Substitutions in a nanobody against a Paenibacillus DUF2642 protein

The target is a DUF2642 domain-containing protein from an unclassified Paenibacillus: MSIISNGNQILPGTAIYSLLKRHIGSIIYITTSTGNEEGQLMAFNANFLTITTTALETKYVLTAELVSFTFRS

The starting nanobody, numbered sequentially, is: QVQLVETGGGLVQAGGSLRLSCAASGNTFGIEVMGWYRQAPGKQRELVAAIRSDGSPTYADSVQGRFTISRDNAKNAVYLQMNSLTPEDTAVYFCNALQEDPYDPNVLKPYWGQGTQVTVSS

The two are predicted to dock like this:
Amino acid sequence: MSIISNGNQILPGTAIYSLLKRHIGSIIYITTSTGNEEGQLMAFNANFLTITTTALETKYVLTAELVSFTFRS
Amino acid sequence: QVQLVETGGGLVQAGGSLRLSCAASGNTFGIEVMGWYRQAPGKQRELVAAIRSDGSPTYADSVQGRFTISRDNAKNAVYLQMNSLTPEDTAVYFCNALQEDPYDPNVLKPYWGQGTQVTVSS
């Protein structure tokens, strides 16, 4: 028996996909396996998020590295 | 292509008020977020306030309760009412707009204005 895992992909129809879509353009605070990131959520797909940091740099955060995130309200 | 033009900056005494305006022109379809950032000398540019197309605002902690952002979707304009200004609010204020990519609405493209100077004297 083979088991194929897509890992931590963010797929349409999931709750996390809907959450990210509702908050695109918002400030996101991200905890990854290696540290914390903060920035404006500019894009996402199944494999990564794109944020603009406070230094106005584009950073790509792999979905496989996500631990948690929150949005400033 | 979106062009942003800021107006309303200037010199004001501490405790005073200013109102910033920014109008978007060009291909303005799909502008989901408009807002204001500021950059003081020697500091990084920081978010001041943003407002989504549904009118939902977000404010930096340092301006909460003093500044009010608003938006006119028909005019593609965003406004920042700044009250109770202090010298720490002195900065160049930049208008920002985030436009949805027509082929992928999960991607936003940013546009920036040229900036307008706000100077608050004590």

All structures and effects on binding described here are computed predictions, not measurements.

Problem: With the starting nanobody as template, what follows from V to I at position 33 in CDR1 and T to Y at position 58 in CDR2?

Solution: The variant ranks higher and becomes the template. I33 rests against target G25, as valine did. T58 only grazed target R72, whereas the larger Y58 lies against target I27, plausibly burying more nonpolar surface. Binder D61 also gains a salt bridge to target R72.

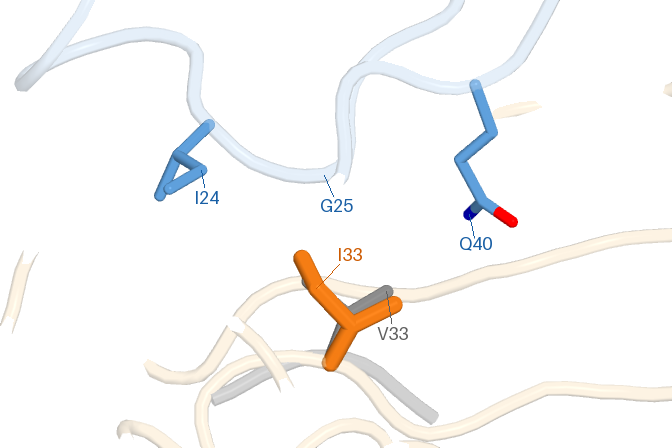
V to I at position 33 near target G25, with the old side chain gray, the new one orange and target residues blue. These views use one predicted model apiece and draw its polar contacts as dashes; only those that persist from model to model count as bonds in the text.

Problem: What about E to K at position 32, P to A at 57 and, in CDR3, L to V at 108?

Solution: Together they are predicted to be helpful, giving a new template. K32 brushes target I24, where glutamate made no lasting contact; position 57 still skims target S73. V108 keeps leucine's contacts with target I24 and M42, including the backbone hydrogen bond to M42. Binder L98 and P105 newly reach target G25 and K21, respectively, perhaps because the loop settles closer.

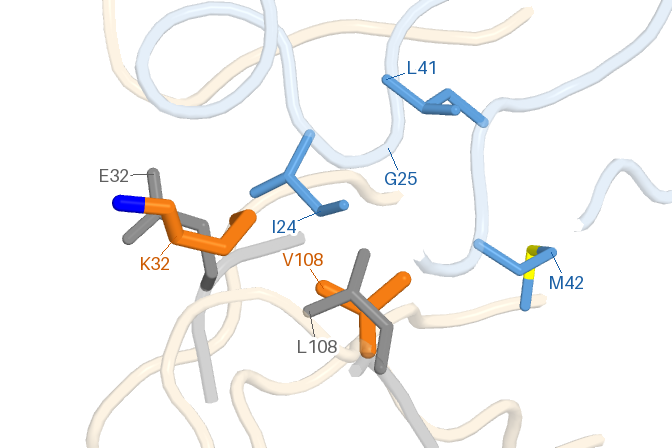
L to V at 108 and E to K at 32, with target I24 and M42.

Problem: How does the template respond to S to R at position 56 in CDR2 and N to L at 106 in CDR3?

Solution: This variant ranks far lower, with no reliable placement on the target. S56 only grazed target S73, while N106 hydrogen-bonded to target Y17 and the F44 backbone. Leucine cannot make the side-chain bond, but the cause remains unclear.

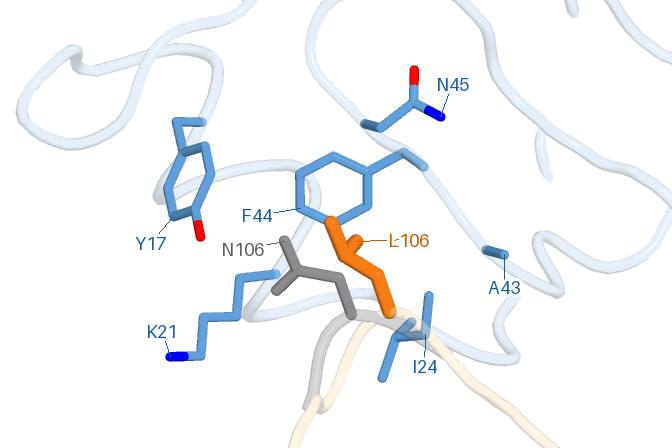
N to L at 106, laid onto the template's pose beside target Y17 and F44.

Problem: Suppose N to L at position 106 comes with V to S at 107?

Solution: The pair is predicted to be harmless, ranking about level, and the template stays. L106 trades the hydrogen bond to target Y17 for packing against Y17 and K21, keeping both the F44 contact and its backbone bond. S107 meets target A43 as valine did. The new packing may offset the losses, which include binder R52's bond to the target I24 backbone.

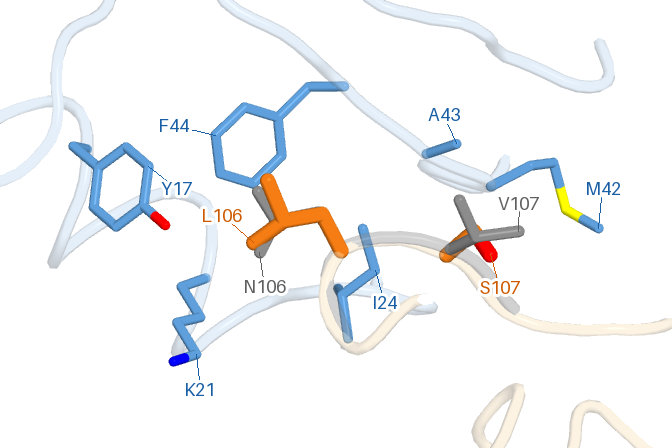
N to L at 106 and V to S at 107, with target Y17, K21, A43 and F44.

Problem: Within CDR3, what comes of L to F at position 98 and V to A at 108?

Solution: The prediction is that they are very harmful, and the binding arrangement becomes uncertain. L98 fitted against target G25, Q40 and M42, and V108 against I24 and M42. A rigid ring could crowd this patch, or alanine could leave it underfilled.

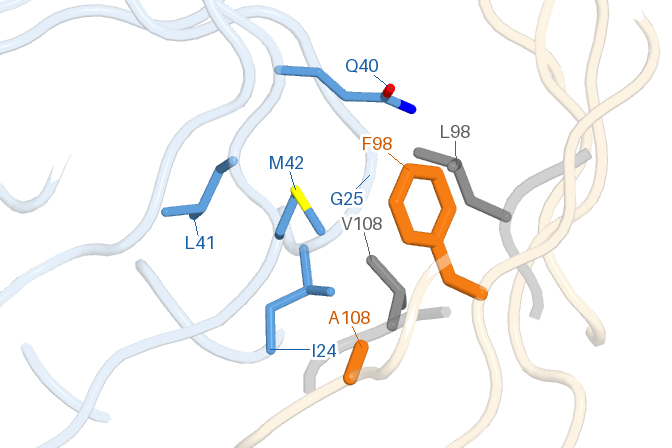
L to F at 98 and V to A at 108, with target I24, Q40 and M42.

Problem: Where does a variant land with I to V at position 33, R to Y at 52, Y to N at 58 and L to F at 98?

Solution: It ranks far lower and cannot be docked convincingly. In CDR2, R52 hydrogen-bonded to target S26 and the R22 and I24 backbones, a network tyrosine is unlikely to reproduce. Asparagine lacks the ring that Y58 laid against target I27 and R72. No single substitution can be blamed.

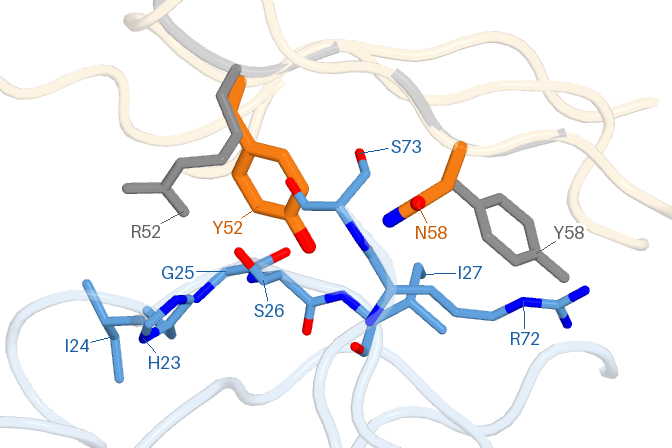
R to Y at 52 and Y to N at 58, laid onto the template's pose near target S26, I27 and R72.

Problem: How do Y to E at position 58 and L to H at 98 fare?

Solution: They are predicted to be very harmful, leaving no trustworthy complex. Y58 hydrogen-bonded to target E38, which a glutamate might repel. Histidine brings polarity to the spot where leucine covered target M42.

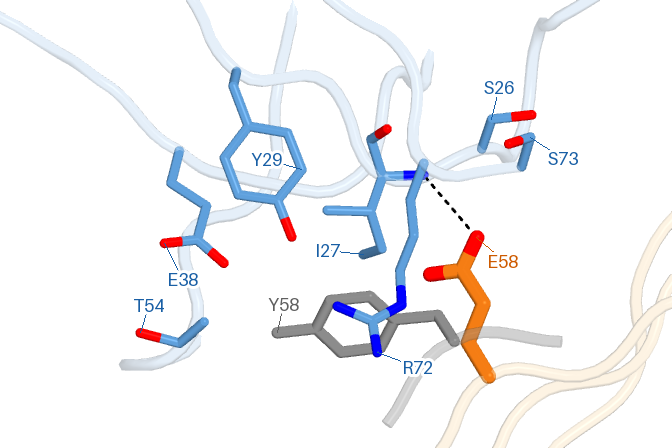
Y to E at 58, with target I27, E38 and R72.

Problem: What if N to L at position 106 accompanies V to Y at 108?

Solution: The variant ranks far lower, its placement unresolved. Tyrosine may be too bulky for valine's place against target I24 and M42. However, L106 has appeared in both a neutral and a much poorer variant, so its share is uncertain.

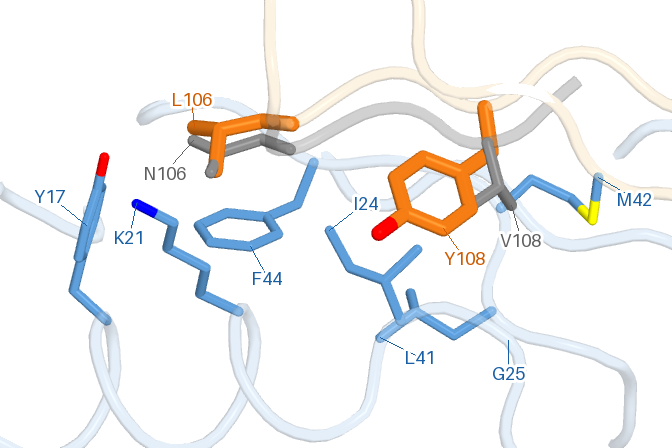
N to L at 106 and V to Y at 108, with target I24, M42 and F44.

Problem: What is the effect of I to T at position 33, A to Y at 57 and V to F at 107?

Solution: The set ranks far lower. T33 replaces packing against target G25 with a hydrogen bond to its backbone, Y57 skims target R72 and S73, and F107 still meets target A43. These contacts do not explain the drop.

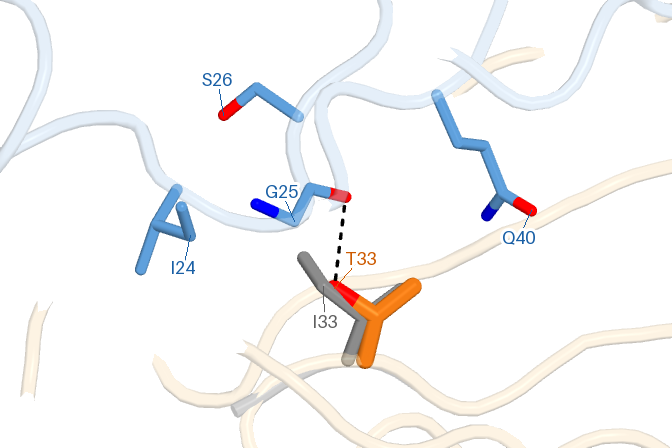
I to T at 33, with target G25 and S26.

Problem: What happens with I to V at position 33, Y to T at 58, N to S at 106 and V to L at 108?

Solution: This combination is predicted to be very harmful, and no dependable pose emerges. Three substitutions restore starting residues, removing among other things the Y58 ring from target I27. Serine may be too short for N106's bond to target Y17.

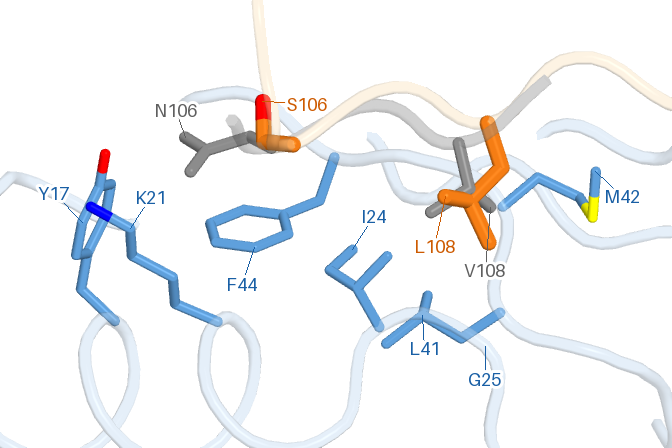
N to S at 106 and V to L at 108, with target Y17, I24 and M42.

Problem: And N to S at position 106 with V to L at 108, on their own?

Solution: The pair ranks lower. S106 bonds to the target F44 backbone but loses Y17. L108 keeps valine's contacts, while binder L98 loses target G25. The milder decline suggests that reverting positions 33 and 58 added to the previous variant's cost.

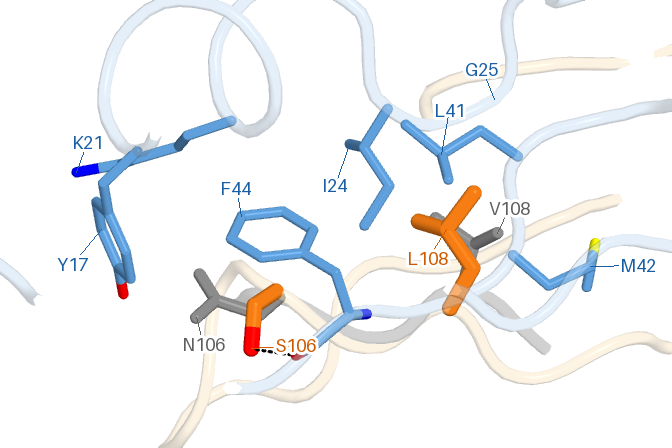
N to S at 106 and V to L at 108, with target Y17, G25 and F44.

Problem: How does a variant rank with Y to R at position 58 and, in CDR3, N to S at 96 and P to L at 110?

Solution: It ranks far lower, with no credible fit. Arginine puts a positive charge near target R72, and leucine replaces the compact proline that lay against target M42; either could be costly. N96 only brushed target Q40.

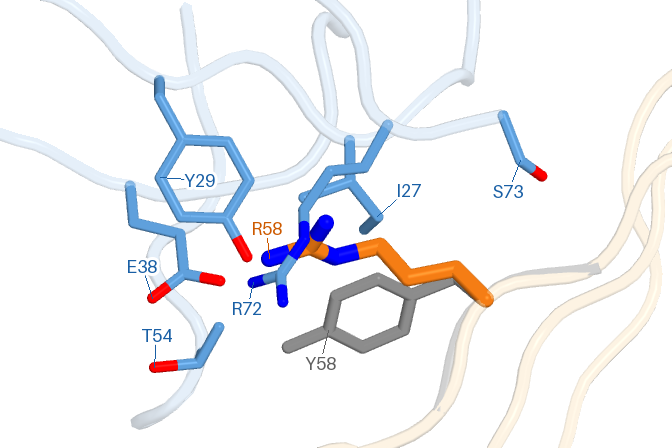
Y to R at 58, laid onto the template's pose near target E38 and R72.

Problem: What results from K to Y at position 32, S to P at 56, and N to S at both 96 and 106?

Solution: These are predicted to be very harmful, and the nanobody's position is left in doubt. Of the replaced residues, only N106 made substantial contacts, with target Y17 and F44. Losing the Y17 bond may matter, and proline might distort CDR2.

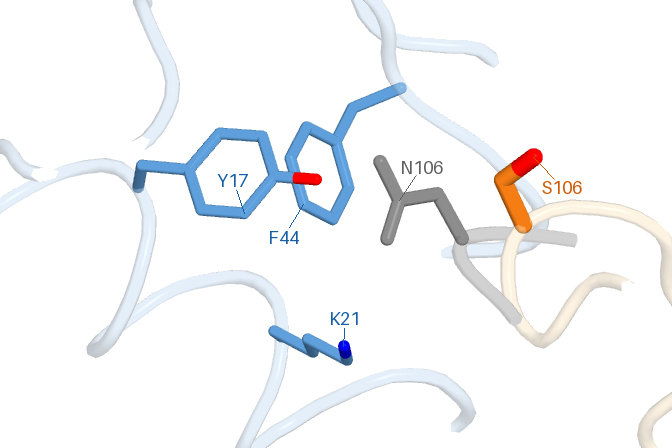
N to S at 106, laid onto the template's pose near target Y17 and F44.

Problem: What about I to A at position 33, S to R at 56, N to L at 106 and V to S at 107?

Solution: The variant ranks higher and becomes the template. A33 eases away from target G25, R56 reaches firmly to S73, L106 nestles against Y17, K21 and F44, and S107 stays against A43. Binder Y37, A50 and Y58 gain packing with target Q40, I27 and E38, respectively, while binder R52 loses its backbone bonds. R56 and L106 fared badly as a pair, so A33, S107 or both may let the interface reseat.

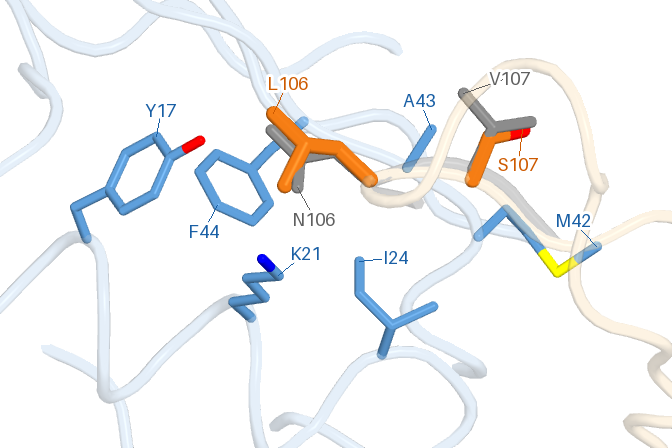
N to L at 106 and V to S at 107, with target Y17, K21, A43 and F44.

Problem: On this template, what do R to Y at position 56 and P to V at 110 do?

Solution: They are predicted to be very harmful. Y56 loses arginine's contact with target S73, and V110 only grazes target M42, which proline met closely. Binder Y37, A50 and R52 also lose packing, suggesting a wider loosening.

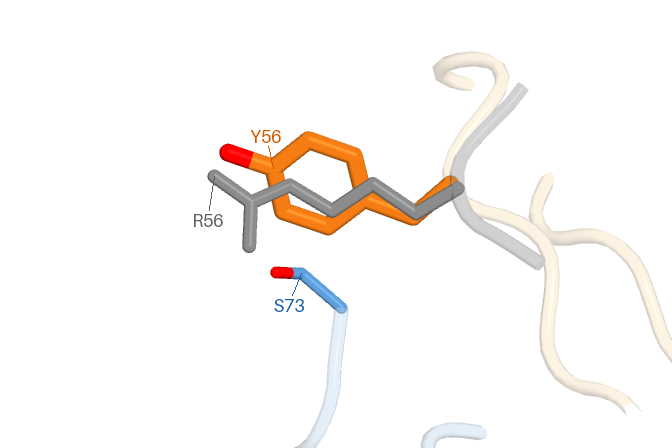
R to Y at 56, with target S73.

Problem: How about A to P at position 50, N to D at 96, L to M at 106 and V to I at 108?

Solution: The variant ranks far lower, without a well-defined complex. Proline could disturb the strand where A50 meets target I27, and aspartate could alter N96's hydrogen bond to target Q40. Even the conservative substitutions at 106 and 108 cannot be cleared.

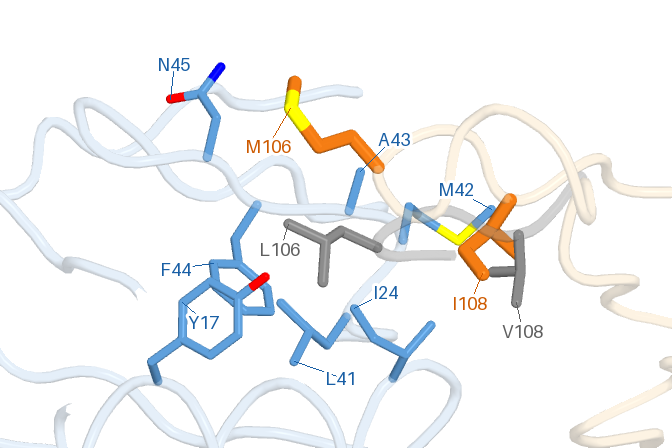
L to M at 106 and V to I at 108, laid onto the template's pose near target Y17, I24 and M42.

The best design is the current template, carrying K32, A33, R56, A57, Y58, L106, S107 and V108. It ranks far higher than the start and has a confidently predicted interface: QVQLVETGGGLVQAGGSLRLSCAASGNTFGIKAMGWYRQAPGKQRELVAAIRSDGRAYYADSVQGRFTISRDNAKNAVYLQMNSLTPEDTAVYFCNALQEDPYDPLSVKPYWGQGTQVTVSS

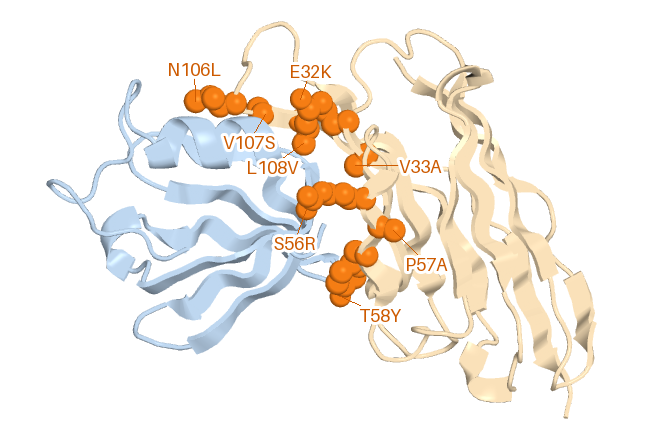
The final complex, with the target pale blue, the binder pale orange and substituted side chains as orange spheres.

Because substitutions came in groups, the preferences are tentative. The predictions favor a CDR3 that hydrogen-bonds to the backbone of target M42 and F44, with compact nonpolar L98, V108 and P110 around M42. At binder position 106, leucine suits the target's Y17, K21 and F44 patch when accompanied by S107.

In CDR2 they favor Y58, whose ring covers target I27 and whose hydroxyl can bond to E38, with R52 and R56 reaching target S26 and S73. Binder Y37 and N96 supply hydrogen bonds to target Q40, while framework R45 and W112 meet target L56. The predictions argue against aromatic residues at binder positions 98 and 108, serine at 106, and giving up Y58 or P110.